Substitutions in an antibody Fv against a RelE family toxin

The target was the RelE family toxin of a toxin-antitoxin system from Campylobacterales.

Target sequence: MSYEVNVVDEFKKDVKKLFKKYKSIKGDILELIEVLEEDYSVGIHLGNDLYKIRVKNSDVGGKSGGYRVIYYTKLSNNSVYLLTIYSKTQKENIDVKILQPIIDKLNKVVDGEG

Starting Fv, numbered sequentially along each chain: VH: QVQLVQSGAEVKKPGSSVKVSCKASGGSISTNPTSWVRQAPGQGLEWMGGIIPLFDELNYAQKFQGRVTITADESTSTAYMELSSLRSEDTAVYYCARLRVTRNFNIRMAVWGQGTMVTVSS VL: QSVLTQPPSVSGAPGQRVTISCTGGNSNIGAGNDVHWYQQLPGAAPKLLIYGNDKRPSGVPDRFSGSQSGTSASLAITGLQADDEADYYCQSNELGKLILFFGGGTQLTVL

Predicted structure:
Amino acid sequence: MSYEVNVVDEFKKDVKKLFKKYKSIKGDILELIEVLEEDYSVGIHLGNDLYKIRVKNSDVGGKSGGYRVIYYTKLSNNSVYLLTIYSKTQKENIDVKILQPIIDKLNKVVDGEG
Amino acid sequence: QVQLVQSGAEVKKPGSSVKVSCKASGGSISTNPTSWVRQAPGQGLEWMGGIIPLFDELNYAQKFQGRVTITADESTSTAYMELSSLRSEDTAVYYCARLRVTRNFNIRMAVWGQGTMVTVSS
Amino acid sequence: QSVLTQPPSVSGAPGQRVTISCTGGNSNIGAGNDVHWYQQLPGAAPKLLIYGNDKRPSGVPDRFSGSQSGTSASLAITGLQADDEADYYCQSNELGKLILFFGGGTQLTVL
């Protein structure tokens, strides 16, 4: 089964910030998208249709470091939404409650329009 | 597997514009980077430009700068290429292609549309 | 001219081996940019044949192979068949940028 992977504006903003330091981030994200198109469940389930996944940072040598991506699944329309990305060295944990306004906005647009 | 389906052939007069569509099946256009390539009769492949919607990245080959506009419509999973001020030498087959971007930002054209013949005749 | 240079034509007999070269410079292939290859059969859209210098997509037979050394890349076709008669293009991009460029193309004739 193939899933439609989408991004929200907040994710795009996060990528822009990280790109200033990590020039290969775009390739790393496109590789992740390819994986999620095939199987949304490869990440760690956080509850409430949220997942967290580690993404290799190609600009950092060795196995230390990397990105974290939190994504939301809306299986009723066969879709995955990338909500935020951050570097492990900048944050250890993220409070998923800060994502709730993003999820609410997303669902209002998707449900209201369609 | 993603398929790219392009709009049909067009016959245009010099000085007009053409807008070719490229609909992706099986994936979101916002996450499917797209480039446009043309091929005049008997000639080689010529890259025109591309768009990576995820990163708001858009670039054109210098030859077409000022005449080409590439856009994407996420709601319909469709990319567009518009070429203005058409001349007879713009007669060509126009292809869309889905890009794959890998580490170190190496870019290939993984899937191609069927092509759209645009004929510019006086 | 083209950033990437290919011979305009090559030929071979059925069963033979042919190679097609793609020569760039120190700022592209010599800087480590990948080279990709496309086959265009008569009247058809191009299709990806080799990517990342030497990798084959699913469904491409192993008699097609690619290599890279220095500022040049090469496509090799062994066990040449009549259906291999096509145009072949190499392609790369400017390092770190959405700026793509093709070689001029090579017409393969199977005699």

All structures and binding outcomes here were predicted by computation, and none was measured.

Round 1. The substitution VH Leu54→Ser replaced a CDR-H2 leucine that rested against target Val7. The variant was predicted to bind worse than the starting design and was dropped. It could not be placed reliably on the target, so its contacts were unknown, but a small polar serine was probably a poor replacement for leucine beside a hydrophobic residue.

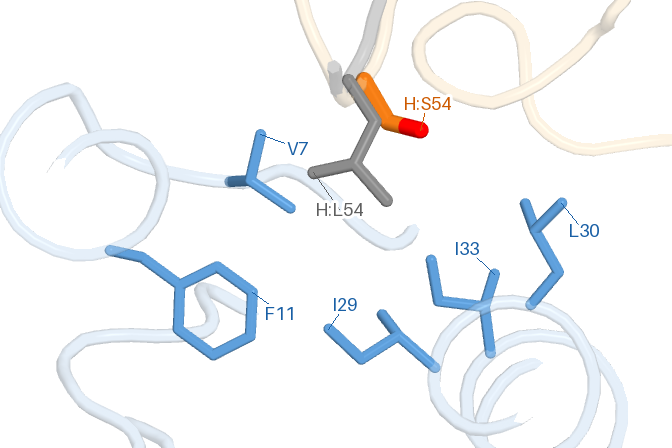
VH Leu54→Ser, with the old side chain in gray, the new one in orange, and target Val7, Phe11, Ile29, Leu30 and Ile33 in blue. Only one of the repeated predictions is pictured each time, with dashes for its possible hydrogen bonds; the description keeps to bonds found in a majority of the models.

Round 2. VH Phe55→Tyr added a hydroxyl to a CDR-H2 ring lying among target Val15, Lys26, Ile29 and Leu30. Predicted binding was about the same, and phenylalanine stayed. Tyrosine hydrogen-bonded to the backbone of target Lys26 and still touched Lys26 and Leu30, but no longer Val15 or Ile29. The polar gain may have offset the lost hydrophobic contact.

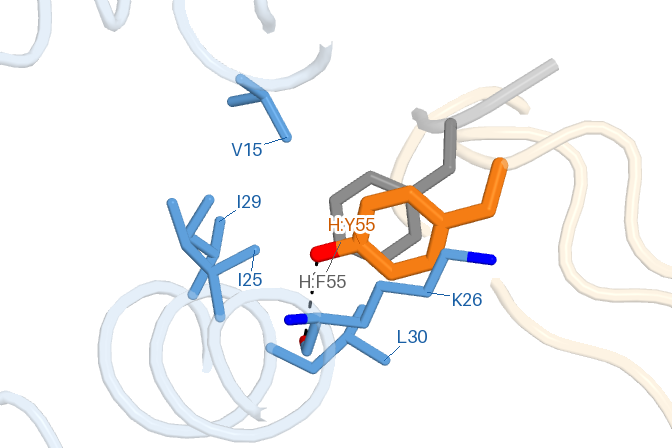
VH Phe55→Tyr among target Val15, Ile25, Lys26, Ile29 and Leu30.

Round 3. In CDR-H1, VH Ser28→Arg replaced a serine that touched target Glu4 and hydrogen-bonded to Asn6. Expected affinity hardly changed, so serine remained. Arginine only grazed target Asn6 and Tyr81, and the Fv shifted. VH Asp56 gained a salt bridge to target Lys16 while hydrophobic contacts with target Leu30 and Ile33 were lost, among other changes that apparently balanced out.

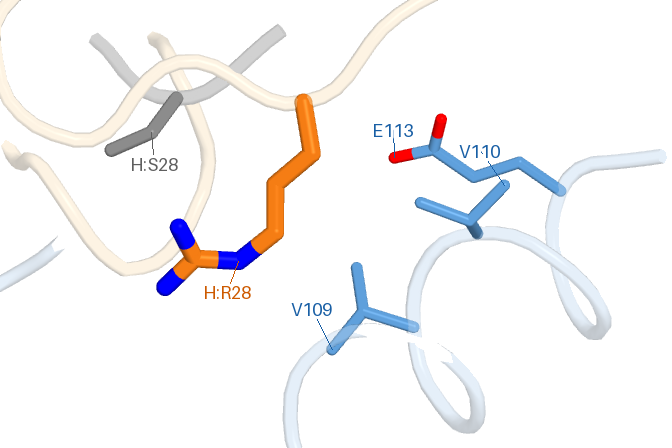
VH Ser28→Arg with target Val109, Val110 and Glu113, the old binder overlaid on the new pose.

Round 4. VH Glu57→Gln neutralized a CDR-H2 residue that formed a salt bridge with target Lys26. The variant was predicted to bind about as well as the starting design and was not adopted. Glutamine hydrogen-bonded to the same lysine, which suggested that a neutral polar partner was enough there.

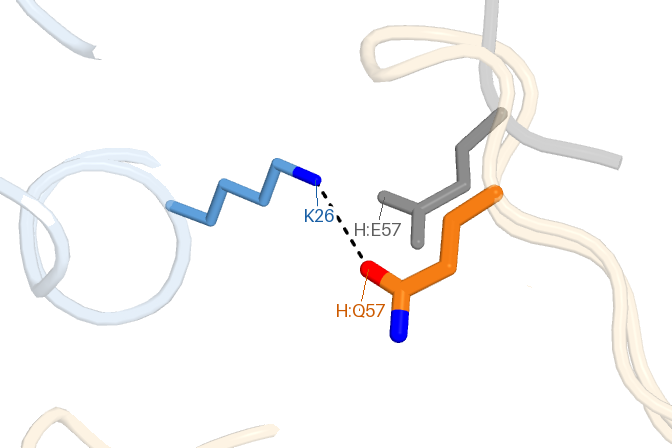
VH Glu57→Gln beside target Lys26.

Round 5. VH Ser28→Lys again replaced the serine that met target Glu4 and Asn6. This substitution was expected to reduce affinity, and the starting design stood. No dependable pose emerged to explain why. Since arginine had been tolerated here, neither positive charge nor length alone was a likely cause.

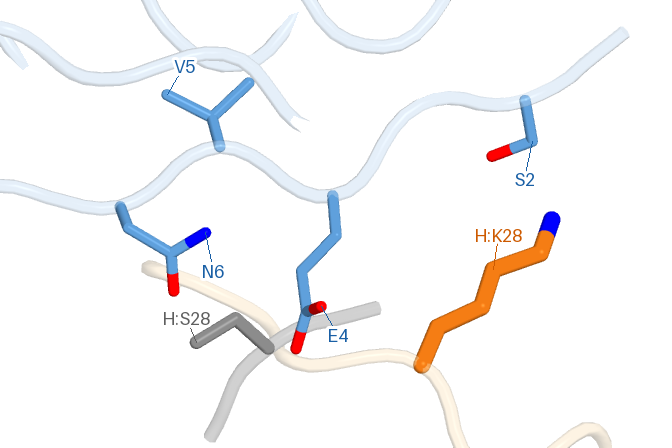
VH Ser28→Lys overlaid on the earlier design's pose, with target Ser2, Glu4, Val5 and Asn6.

Round 6. VH Thr31→Ala trimmed a CDR-H1 threonine that hydrogen-bonded to the backbone of target Val5 and leaned on Ile33. Predicted binding stayed roughly level, and the substitution was not kept. Alanine made no lasting target contact, but the Fv moved, pairing VH Asp56 with target Lys16 and VH Arg100 with target Glu37. These salt bridges may have compensated.

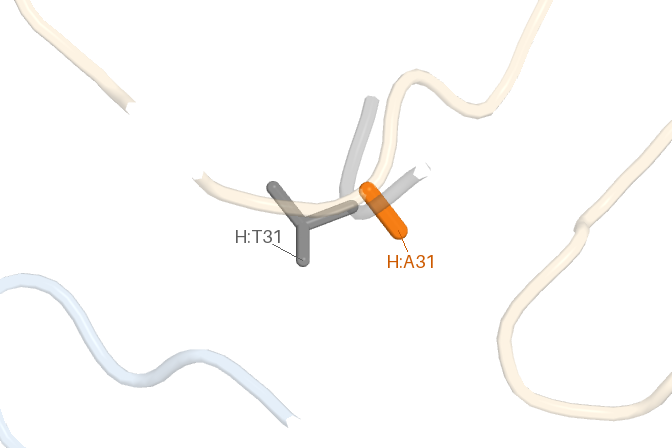
VH Thr31→Ala, the old binder overlaid on the new pose, with no target residue near enough to draw.

Round 7. VH Thr31→Val put a methyl in place of the hydroxyl of that same threonine, the partner of target Val5 and Ile33. The variant was predicted to bind far more tightly and became the best design so far. Valine gave up the hydrogen bond and settled against target Asn6, Val7 and Ile33. The pose shifted, and VH Arg100 replaced VH Arg98 at target Glu37. A branched nonpolar side chain probably suited this largely hydrophobic patch, which alanine seemed too small to fill.

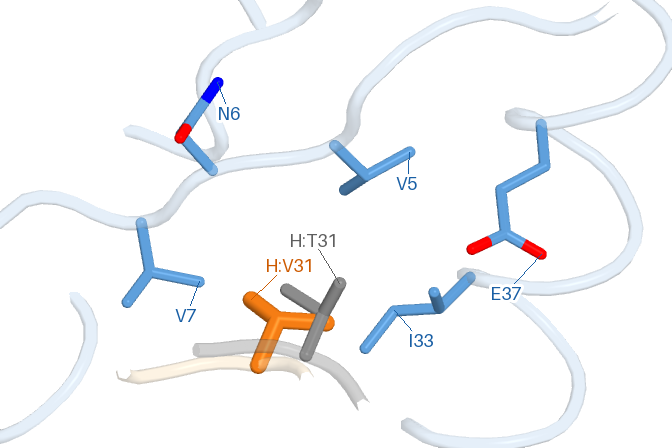
VH Thr31→Val with target Val5, Asn6, Val7, Ile33 and Glu37.

Round 8. In CDR-H3, VH Phe105→Tyr altered a ring that lay against target Lys26 and Leu30 in the VH Val31 design. The substitution was predicted to boost binding and was carried forward. Tyrosine touched the same residues, so the contacts did not explain the gain.

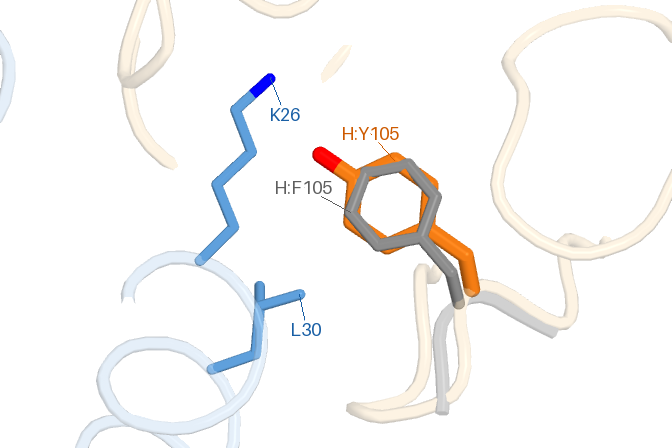
VH Phe105→Tyr beside target Lys26 and Leu30.

Round 9. VH Val101→Ala shortened a CDR-H3 side chain in contact with target Leu30. Compared with the best design so far, the variant was predicted to bind far more weakly, and valine stayed. Alanine still reached that leucine, but VH Arg103 lost contact with target Gly27, and the backbone of VH Gly27 lost its hydrogen bond to target Glu4. The smaller side chain probably covered Leu30 less well, and a new salt bridge from VH Arg108 to target Glu34 apparently could not compensate.

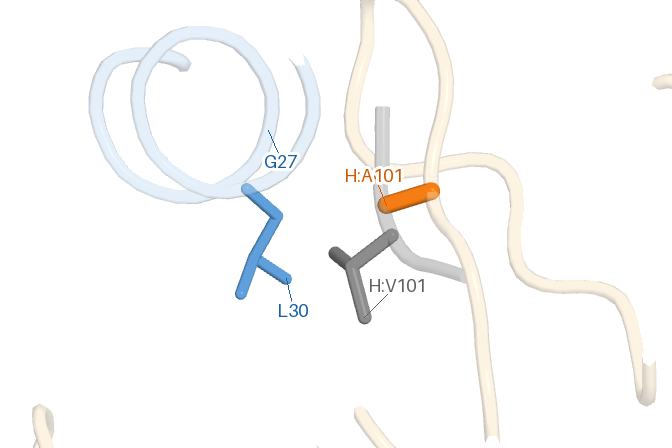
VH Val101→Ala with target Gly27 and Leu30, the old binder overlaid on the new pose.

Round 10. VH Val31→Asn placed an amide where valine met target Asn6, Val7 and Ile33. It was predicted to diminish binding and was discarded. Asparagine merely brushed target Asn6, and VH Leu54 came away from target Phe11. Together with the threonine and alanine results, this suggested that the position benefited from nonpolar bulk.

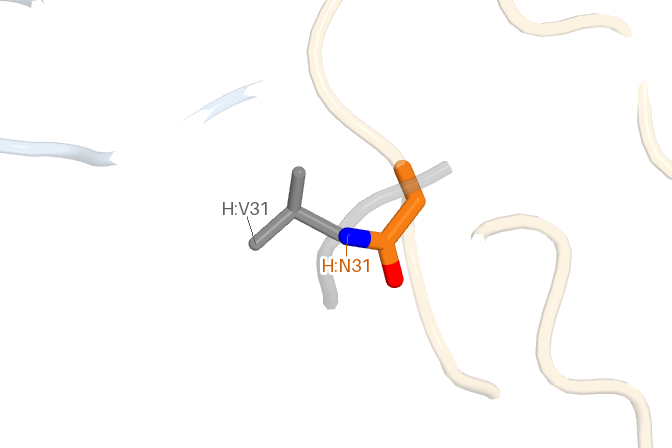
VH Val31→Asn, the old binder overlaid on the new pose, with no target residue near enough to draw.

Round 11. VH Arg103→Asp reversed a charge in CDR-H3. The arginine had touched target Gly27 and formed a salt bridge with Glu31, though it also lay near the target's positive Lys56. The substitution was expected to reduce affinity greatly, so arginine remained. Aspartate sat close to target Glu31 and the pose shifted, probably because attraction had turned into repulsion.

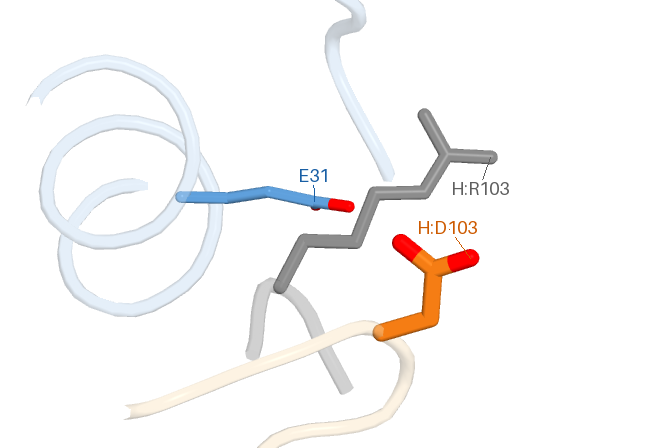
VH Arg103→Asp with target Glu31, the old binder overlaid on the new pose.

Round 12. VH Ser28→Thr added a methyl to a serine that now rested on target Asn6. Little changed in predicted binding, and serine was retained. Threonine kept that contact and hydrogen-bonded to target Glu4 through backbone and side chain. VH Arg98 also reached this glutamate while VH Gly27 released it, so the bonds may have been rearranged with little net benefit.

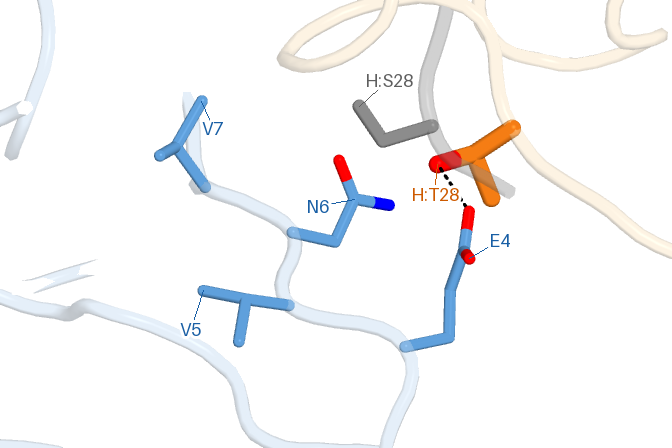
VH Ser28→Thr alongside target Glu4, Val5, Asn6 and Val7.

Round 13. VH Arg103→Tyr put a neutral ring in place of the arginine that met target Gly27 and Glu31. The variant was predicted to bind far worse and was set aside. Tyrosine still touched target Gly27 but did not engage Glu31. As both a neutral and an acidic replacement fared badly, the lost salt bridge was the likely common cause.

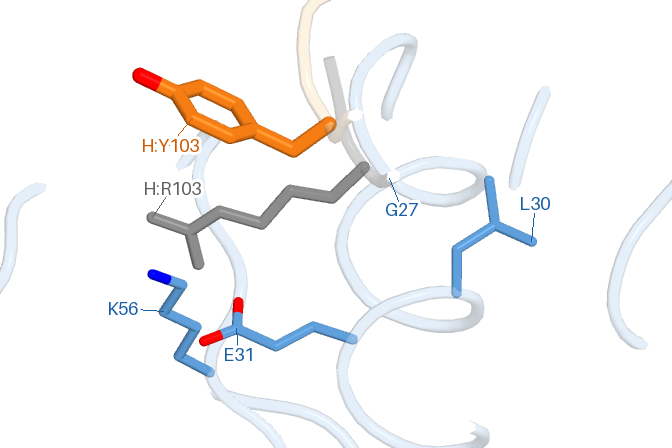
VH Arg103→Tyr with target Gly27, Leu30, Glu31 and Lys56.

Round 14. VH Met109→Glu changed a CDR-H3 residue that had no consistent contact with the target. It was expected to enhance affinity, and the variant became the best design so far. Glutamate made no lasting contact either. Elsewhere, VH Arg98 and Arg100 gained salt bridges to target Glu4, VH Ser28 hydrogen-bonded to target Asn6, and VH Glu74 no longer sat near the like-charged target Asp9. The effect was presumably indirect, perhaps through the shape of the loop.

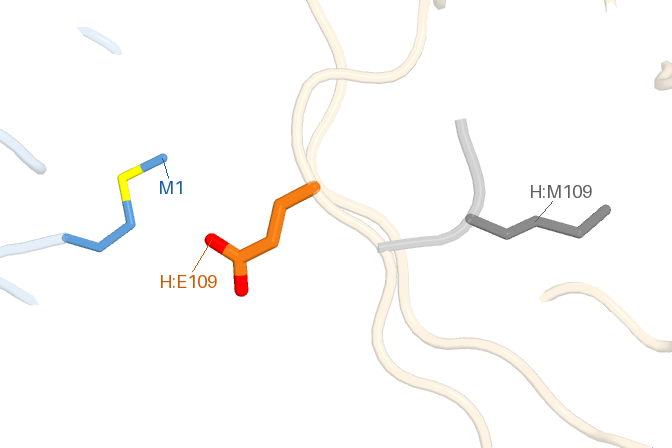
VH Met109→Glu with target Met1, the old binder overlaid on the new pose.

Round 15. VH Arg100→His replaced a CDR-H3 arginine that formed salt bridges with target Glu4 and Glu37. The variant was predicted to bind about equally well, and arginine stayed. Histidine made only glancing contact with target Glu37. The lost bridges may have mattered little because VH Arg98 also paired with target Glu4, and VH Arg108 with target Glu37.

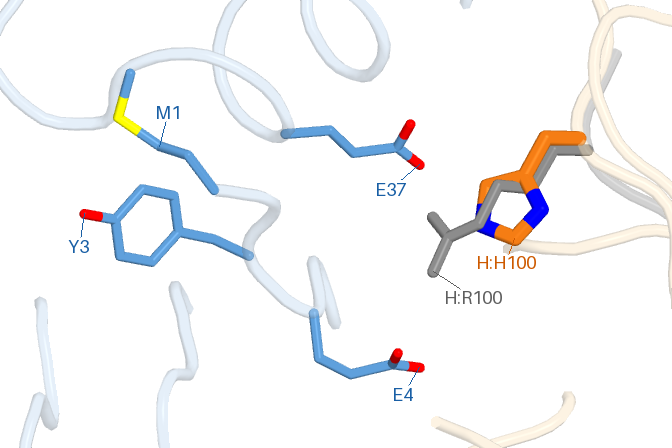
VH Arg100→His with target Met1, Tyr3, Glu4 and Glu37.

The best design overall came from round 14 and carried VH Thr31→Val + Phe105→Tyr + Met109→Glu, with VL unchanged. It was predicted to bind far better than the starting design, and its interface was modelled with confidence.

Final Fv: VH: QVQLVQSGAEVKKPGSSVKVSCKASGGSISVNPTSWVRQAPGQGLEWMGGIIPLFDELNYAQKFQGRVTITADESTSTAYMELSSLRSEDTAVYYCARLRVTRNYNIREAVWGQGTMVTVSS VL: QSVLTQPPSVSGAPGQRVTISCTGGNSNIGAGNDVHWYQQLPGAAPKLLIYGNDKRPSGVPDRFSGSQSGTSASLAITGLQADDEADYYCQSNELGKLILFFGGGTQLTVL

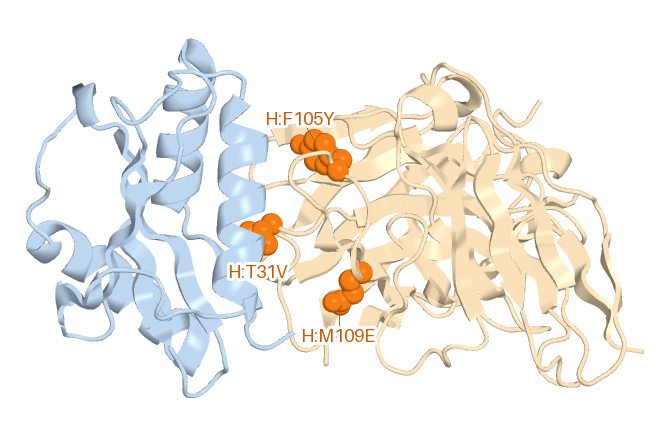
The whole final complex, with the target in pale blue, the binder in pale orange and the side chains that differ from the start as orange spheres.

The predictions favored a hydrophobic center supplied by VH. Valine was the best residue tried at VH position 31, against target Val7 and Ile33. VH Leu54 covered target Val7 and Phe11, while VH Phe55, Val101 and Tyr105 gathered around target Leu30. Phenylalanine and tyrosine served about equally at VH position 55, whereas tyrosine was preferred at 105.

Around that center, the predictions favored complementary charges, above all VH Arg103, which faced target Asp28 and Glu31 in the final model. Other salt bridges seemed less important, since VH position 57 accepted glutamine and 100 accepted histidine. Glutamate was favored at VH position 109 despite making no lasting contact, and nothing tried improved on VH Ser28. The changes to avoid, by these predictions, were serine at VH 54, asparagine at VH 31, alanine at VH 101, lysine at VH 28 and loss of the positive charge at VH 103.